# Mutating a nanobody against Gp368

The target is Gp368 from Donellivirus gee, possibly a single domain of it, and the binder is a 121-residue nanobody.

Target sequence: MTIDKFKSGFLGSPSILVSTANVELVEDGVNFKEFSFFNYQSCTIQINDSSPIYLAAEQGFSYASLHNGKLLYSFIINNADVSYNWIGAIKYVTIRR

Starting design: QVQLVETGGGSVQAGDSLTLSCAASERIDSTFMVGWYRQVPGKEREPVAALNVDFDFTNYADSVEGRFTISRDNAKNTMYLRMSSLKPEDTAVYYCAAHMYSGSGPNENYWGQGTQVTVSS

Modelled complex:
């Protein structure tokens, strides 16, 4: 089993990206057990239907699904024009093909 | 607590190469994200390059893509920024940063004191 262009079991942004308003980072059907996000400007984010969470510039946010906790299935950056990168570990390392 | 020290800055000519080093006081574990930032006086500090230590995954700002390379040497607890084809626009104070997380939530961040890079035309 292989992950597209990243190490097996991981997905991530291919470069430092710039957000559009309310961009969803997680593709439909993907669930992460770990997710590491870094924002270069201040922003708010929403994780799995959460209320907005404020991050100061260069704060970043990490998620780990411990003890049968909920997997991360949605990660939204509310603000446009935020530079960011991310990497996440998929619960299942499965490539259908 | 992690302390970071940058070295390797200096004055060079456009087109030259320069390598910056960032020595960490403690071993960087697998959940560590490290990065290089730069700041021109009167402007906000901007991202340049980032490395996820656990996955060896790298990201670069568009303005430096293809010219700069971030890397690390775990034996020396040191991160590097190799800068080639330098331009006057790259003139700035360069900072390294270590971004740790203690669990789910906002990261804990450590910054170096910075090193000056000056590129003359």
């Amino acid at each position: 089993m292989t992950i597209d262009k990243f190490k097996s079991g991981f997905l991530g942004s291919p470069s430092i990206l710039v957000s559009t308003a309310n961009v969803e980072l997680v593709e439909d059907g993907v669930n992460f057990k770990e997710f590491s996000f870094f924002n270069y400007q201040s922003c708010t984010i929403q994780i799995n239907d959460s209320s907005p969470i404020y991050l100061a510039a260069e704060q970043g946010f990490s998620y780990a699904s411990l003890h049968n906790g909920k997997l991360l299935y949605s990660f939204i950056i509310n603000n446009a024009d935020v530079s960011y990168n991310w990497i996440g570990a998929i619960k299942y390392v499965t490539i259908r093909r | 607590q992690v302390q970071l020290v940058e070295t390797g800055g200096g004055s060079v000519q456009a087109g030259d190469s320069l390598t910056l080093s960032c020595a960490a006081s403690e071993r960087i574990d697998s959940t560590f994200m490290v990065g290089w930032y730069r700041q021109v006086p009167g402007k906000e500090r901007e991202p340049v390059a980032a490395l996820n230590v656990d996955f060896d995954f790298t990201n670069y700002a568009d303005s430096v893509e293809g010219r700069f390379t971030i890397s690390r040497d775990n034996a020396k607890n040191t991160m590097y920024l190799r800068m080639s084809s330098l331009k006057p626009e790259d003139t700035a104070v360069y900072y390294c940063a270590a971004h740790m997380y203690s669990g789910s939530g906002p990261n804990e961040n450590y910054w170096g004191q910075g090193t000056q890079v000056t590129v003359s035309s």

All structures and binding changes here are computed, and none is confirmed by measurement. Numbering runs sequentially along each chain, not by an antibody scheme.

In the starting model, the binder's CDR2 phenylalanines, Phe55 and Phe57, rest on target Ile87 and nearby residues. CDR3 runs along the target from Glu58 to Ala64, making several backbone hydrogen bonds, while framework residues Tyr37 and Pro47 meet target Tyr40. This design is the first lead, and each mutation is made in the current lead.

## 1. p.Asn107Ser

In CDR3, p.Asn107Ser is predicted to weaken binding. Asn107 bonds through its backbone to target Gln59 and Gly60, and through its side chain to Ser62. Serine may be too short for that last bond, and the variant has no reliable pose.

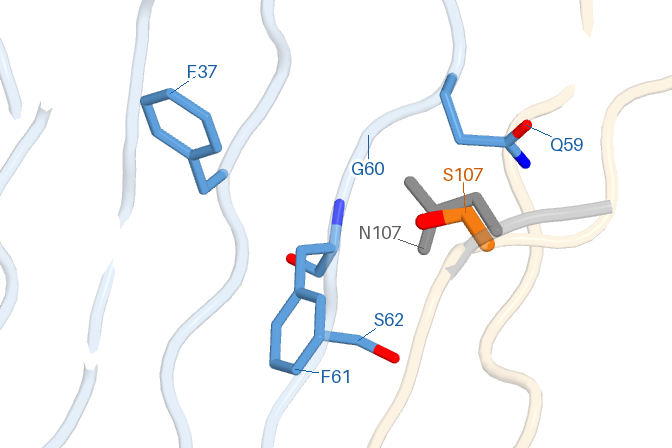
p.Asn107Ser near target Gln59 to Ser62, with the old side chain gray, the new one orange and target residues blue. Only one of the repeated predictions is pictured each time, with dashes for its possible hydrogen bonds; a bond that most other predictions lack is treated as absent in the text.

## 2. p.His99Trp

The predicted effect of p.His99Trp is strongly negative. His99, in CDR3, lies against target Phe38. The larger indole may not fit there, although the new placement is too uncertain to show a clash.

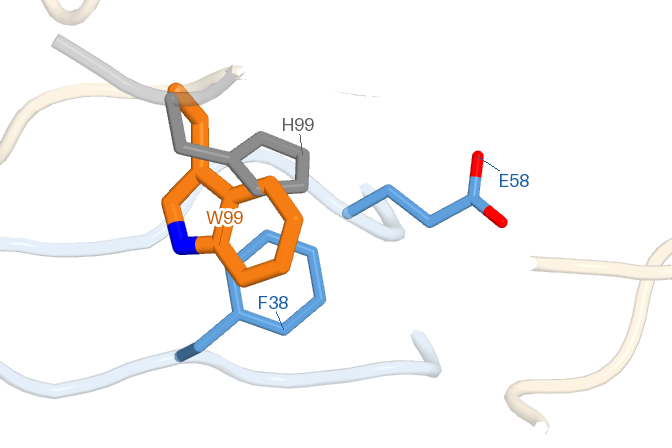
p.His99Trp laid onto the earlier pose, beside target Phe38 and Glu58.

## 3. p.Asn59Lys

The CDR2 mutation p.Asn59Lys is predicted to be deleterious. Asn59 nestles against target Ser15 and Asn85, small polar neighbours that may suit an amide better than a long cation. No dependable complex emerges.

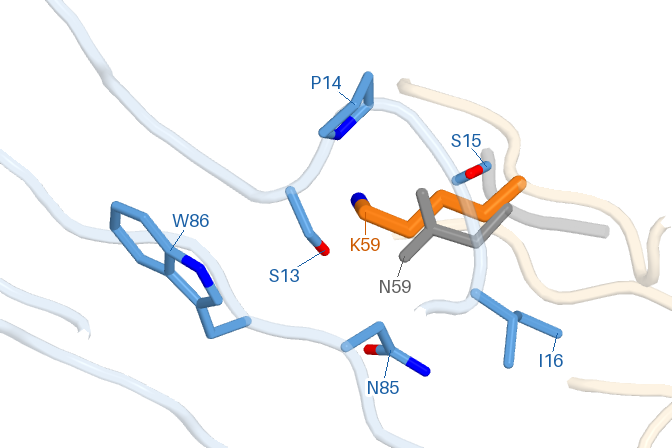
p.Asn59Lys near target Ser15 and Asn85.

## 4. p.Ser104Leu

With p.Ser104Leu, the design is inferior by the score. In CDR3, Ser104 touches target Tyr63 and hydrogen-bonds to the Ala64 backbone. Leucine's side chain cannot make that bond, and the docking becomes uncertain.

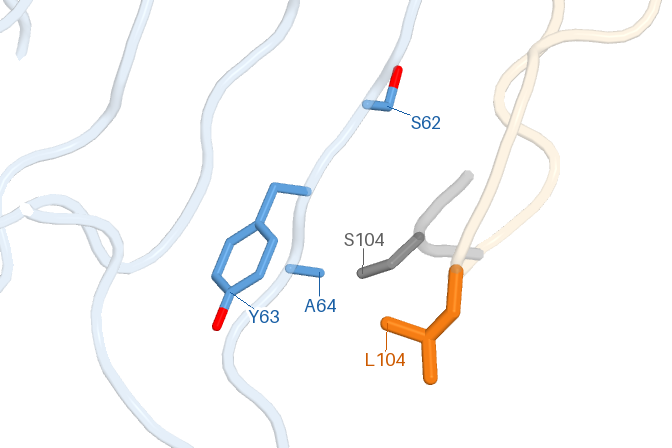
p.Ser104Leu laid onto the earlier pose, beside target Ser62, Tyr63 and Ala64.

## 5. p.Ser104Ala

The mutation p.Ser104Ala is predicted to weaken binding, and its pose is unresolved. Alanine removes only the hydroxyl, which points to the lost bond with target Ala64 rather than to crowding alone.

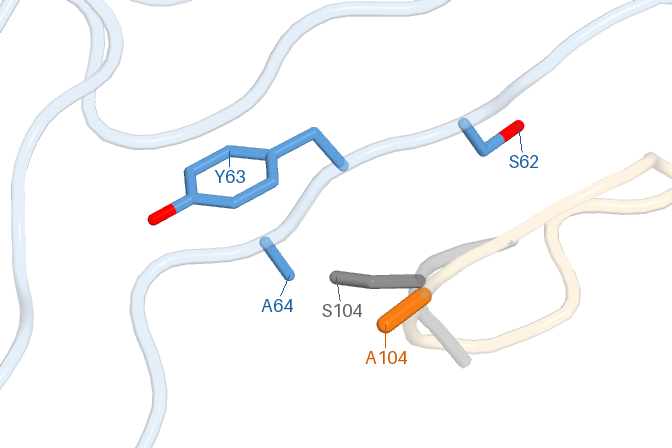
p.Ser104Ala beside target Ser62, Tyr63 and Ala64.

## 6. p.Asn52Ser

In CDR2, p.Asn52Ser has a negative predicted effect. Asn52 sits against target Ile87, which the shorter serine may fail to reach. No trustworthy pose is available to check this.

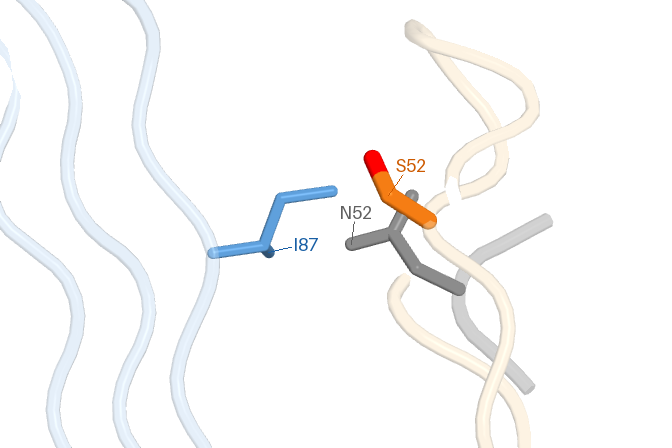
p.Asn52Ser beside target Ile87.

## 7. p.Ser104Ile

The design carrying p.Ser104Ile is inferior by the score and cannot be placed reliably. A branched hydrocarbon next to target Tyr63 apparently does not compensate for the missing hydroxyl.

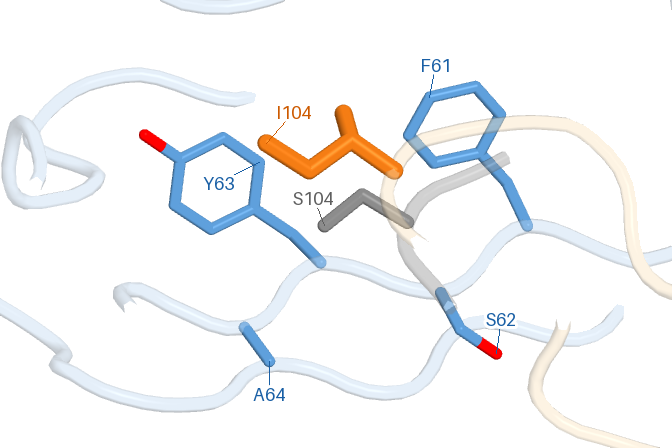
p.Ser104Ile near target Phe61 to Ala64.

## 8. p.Phe55Ser

In CDR2, p.Phe55Ser is predicted to be deleterious. Phe55 covers target Phe10 and Ile87, a hydrophobic patch that a small polar residue would probably leave exposed. The binding mode becomes unclear.

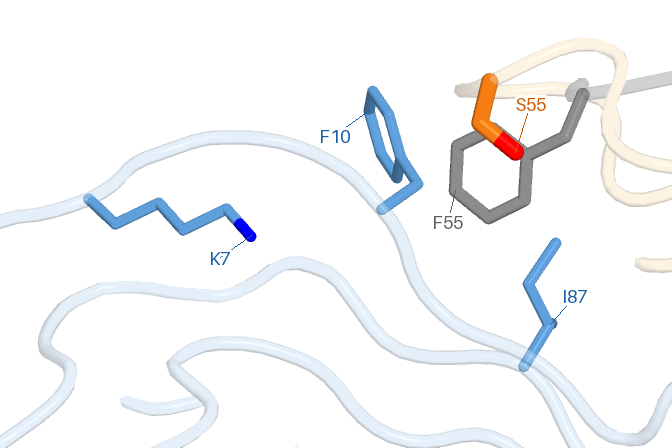
p.Phe55Ser near target Lys7, Phe10 and Ile87.

## 9. p.Asn107Val

The predicted effect of p.Asn107Val is negative, with no settled pose. Valine keeps the backbone groups that bond to target Gln59 and Gly60, but has no polar side chain for Ser62, a plausible cause.

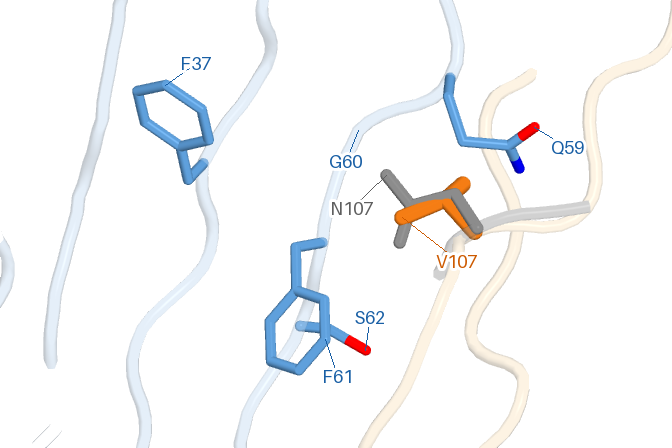
p.Asn107Val near target Phe37 and Gln59 to Ser62.

## 10. p.Asn109His

The CDR3 mutation p.Asn109His is predicted to weaken binding greatly. Asn109 hydrogen-bonds to the backbone of target Glu58 and Gln59. A bulkier, rigid ring may not reproduce that geometry, and the complex is poorly defined.

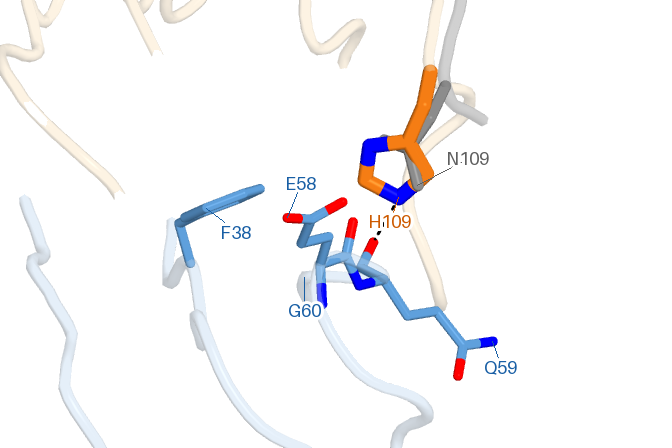
p.Asn109His near target Phe38, Glu58, Gln59 and Gly60.

## 11. p.Asn107Asp

By the score, p.Asn107Asp is far inferior, and it yields no credible pose. Aspartate keeps asparagine's shape but loses its side-chain donor and brings a negative charge toward target Gly60 and Ser62. With the serine and valine results, this suggests that the pose relies on the neutral amide.

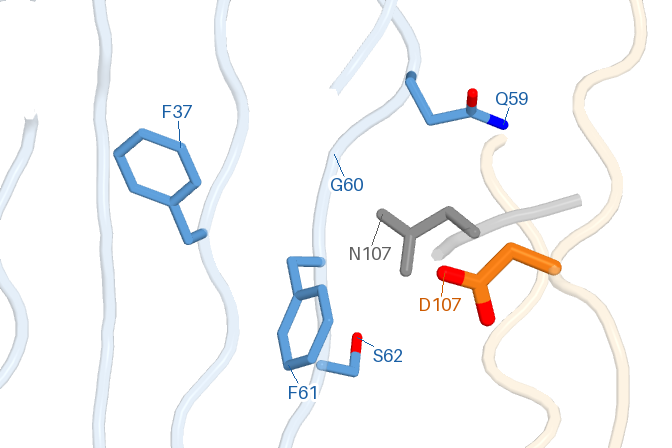
p.Asn107Asp laid onto the earlier pose, near target Gln59 to Ser62.

## 12. p.Phe55Val

The mutation p.Phe55Val is predicted to be neutral and is not kept. Valine holds target Phe10 but loses Ile87. Elsewhere, binder Phe57 and Thr58 pick up target Lys5, and binder Asn59 bonds to the target's Ser13 backbone, perhaps offsetting the loss. Given the serine result, hydrophobic character seems to matter more here than a ring.

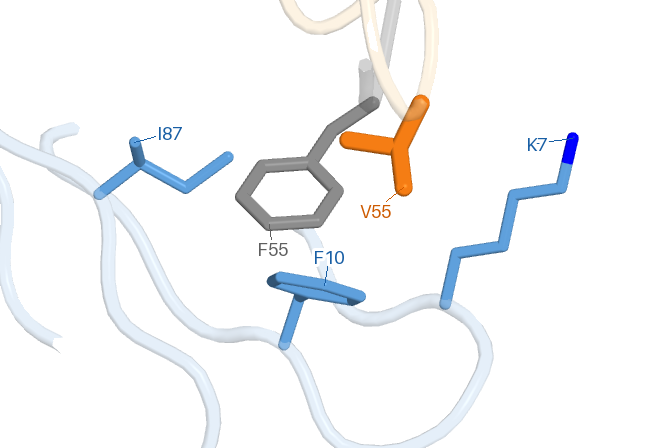
p.Phe55Val near target Lys7, Phe10 and Ile87.

## 13. p.Ser104Gln

For p.Ser104Gln, the predicted effect is negative and the placement doubtful. Glutamine can hydrogen-bond, but is probably too long to meet the target's Ala64 backbone as serine does. This pose seems to need a side chain both short and polar.

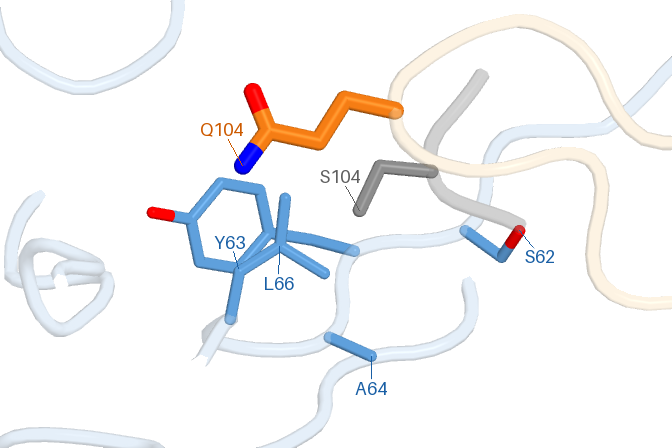
p.Ser104Gln near target Ser62, Tyr63, Ala64 and Leu66.

## 14. p.Gly105Glu

In CDR3, p.Gly105Glu is predicted to be strongly beneficial and becomes the current lead. Gly105 makes a backbone-to-backbone bond with target Ser62, whereas Glu105 only grazes Gln59, and the binder shifts on the target.

Binder Phe32 now meets target Phe38, which binder Tyr37 leaves. Binder Asn52 trades target Ile87 for a hydrogen bond to Ser36. Binder Phe55 also reaches Ser36, while Phe57 leaves target Ser13. Glutamate's own contact explains little, so the gain probably comes from this rearrangement, perhaps because the loop loses glycine's flexibility.

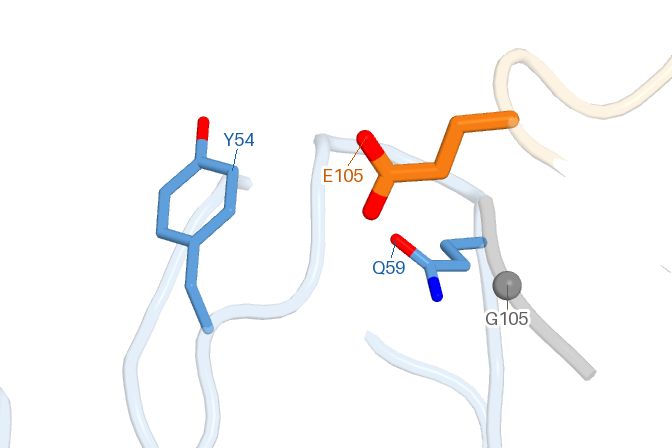
p.Gly105Glu near target Tyr54 and Gln59, with the old binder laid onto the new pose.

## 15. p.Asn107Ser

In the Glu105 lead, p.Asn107Ser is predicted to be strongly deleterious, leaving no reliable pose. Asn107 now only brushes target Glu58 and Gln59, so its contacts do not explain the penalty. It may help shape CDR3.

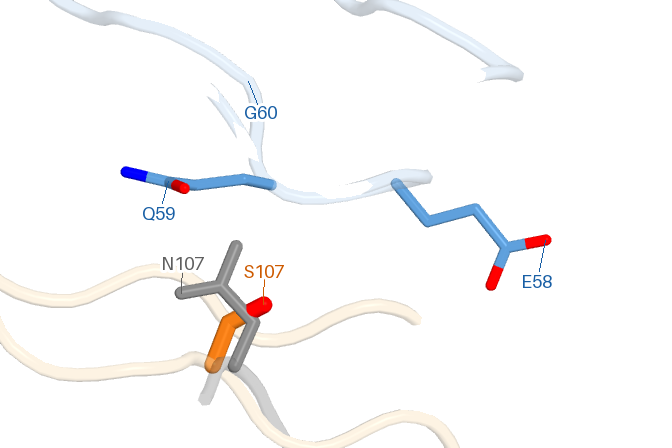
p.Asn107Ser laid onto the earlier pose, near target Glu58, Gln59 and Gly60.

## 16. p.Glu105Leu

The mutation p.Glu105Leu is predicted to strengthen binding and is carried forward. Leucine settles against target Gln59, which glutamate hardly reaches. The earlier gain therefore seems not to require a charge, and a nonpolar side chain may sit more comfortably along the glutamine's methylene groups.

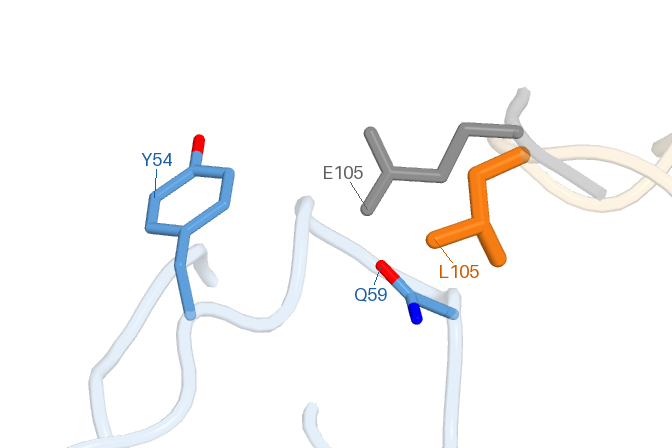
p.Glu105Leu near target Tyr54 and Gln59.

## 17. p.Asn52Ile

With p.Asn52Ile, the design is far inferior by the score and has no convincing pose. Isoleucine cannot make Asn52's hydrogen bond to target Ser36. Since serine also fares poorly, albeit in the earlier pose, both the reach and the polarity of asparagine may count.

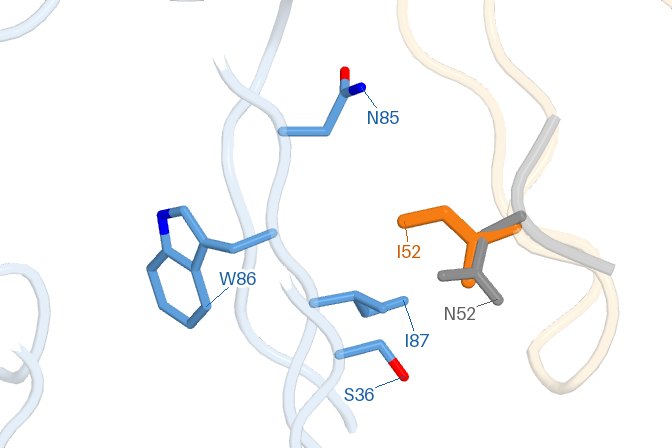
p.Asn52Ile near target Ser36, Asn85, Trp86 and Ile87.

## 18. p.Met33Gln

In CDR1, p.Met33Gln has a positive predicted effect and gives the new lead. Glutamine retains methionine's contact with target Phe38 and adds hydrogen bonds to Tyr40 and Asn85. These seem to outweigh the loss of binder Asn107's packing and backbone-directed bond at target Gln59, both present in the preceding lead.

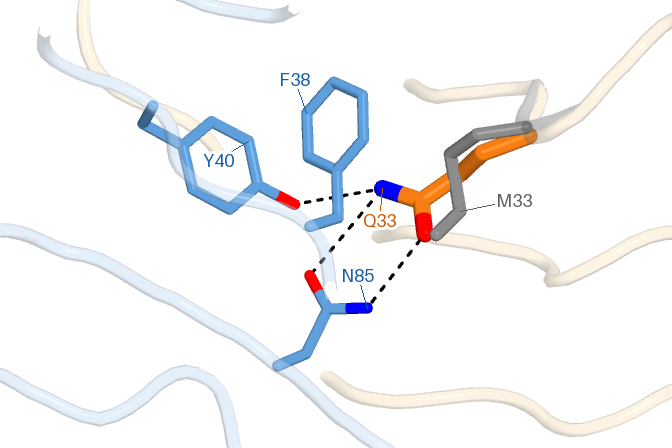
p.Met33Gln beside target Phe38, Tyr40 and Asn85.

## 19. p.Ile28Leu

The CDR1 mutation p.Ile28Leu is predicted to be neutral and is not retained. Neither side chain touches the target consistently. Binder Tyr101 loses its contact with target Ser62, with little apparent cost.

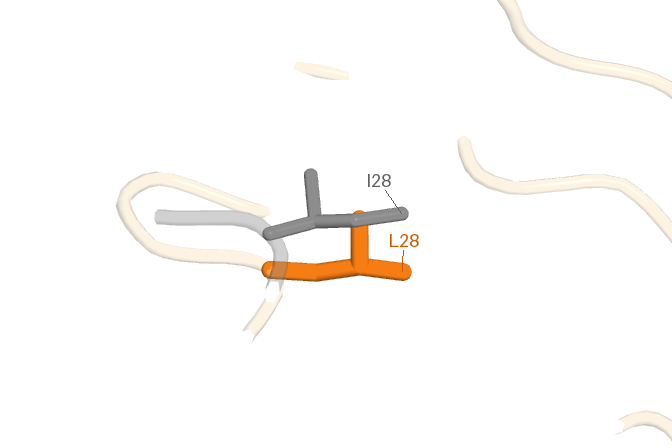
p.Ile28Leu, with no target residue close enough to be drawn.

## The final design

The best design is that of step 18, carrying p.Met33Gln and p.Gly105Leu, the latter reached through glutamate. It is far superior to the start by the score, and its interface is predicted with confidence.

Final sequence: QVQLVETGGGSVQAGDSLTLSCAASERIDSTFQVGWYRQVPGKEREPVAALNVDFDFTNYADSVEGRFTISRDNAKNTMYLRMSSLKPEDTAVYYCAAHMYSGSLPNENYWGQGTQVTVSS

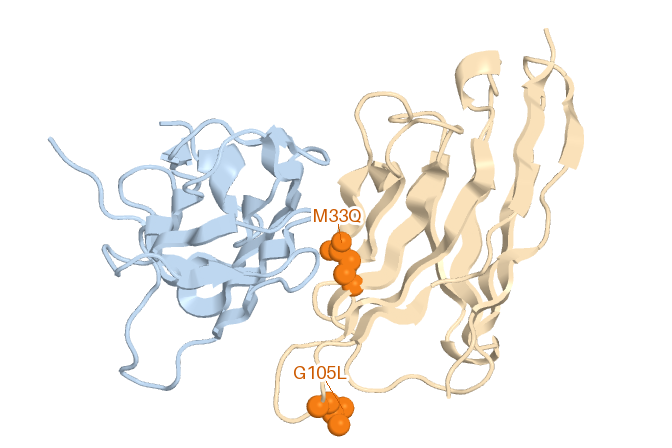
The whole final complex, with the target pale blue, the binder pale orange and side chains that differ from the start as orange spheres.

## What the predictions favor against Gp368

The predictions favor hydrophobic cover for the target's strands. Binder Phe55 and Phe57 share target Ile87, with Phe55 also on Phe10, and binder Phe32 lies on target Gly60 and Phe61. Binder His99 and Gln33 flank target Phe38, while the framework's Tyr37 and Pro47 rest on target Tyr40.

Around this core, they favor neutral amides. Binder Gln33 bonds to target Tyr40 and Asn85, binder Asn52 to target Ser36, and binder Asn59 to target Ser13. The framework adds bonds from Tyr60 to target Ile16 and from Asp62 to target Ser15.

In CDR3, leucine is preferred at position 105 over glutamate or glycine, possibly through its effect on the pose, since it makes no steady contact in the final model. Asn107 is preferred in both poses. Ser104 and Asn109 outperform every replacement tried, though only in the starting pose.

The predictions argue against tryptophan at binder position 99, lysine at 59, serine at 55, and serine or isoleucine at 52. Above all, they disfavor exchanging a well-placed small polar side chain for one with a different reach, charge or capacity to hydrogen-bond.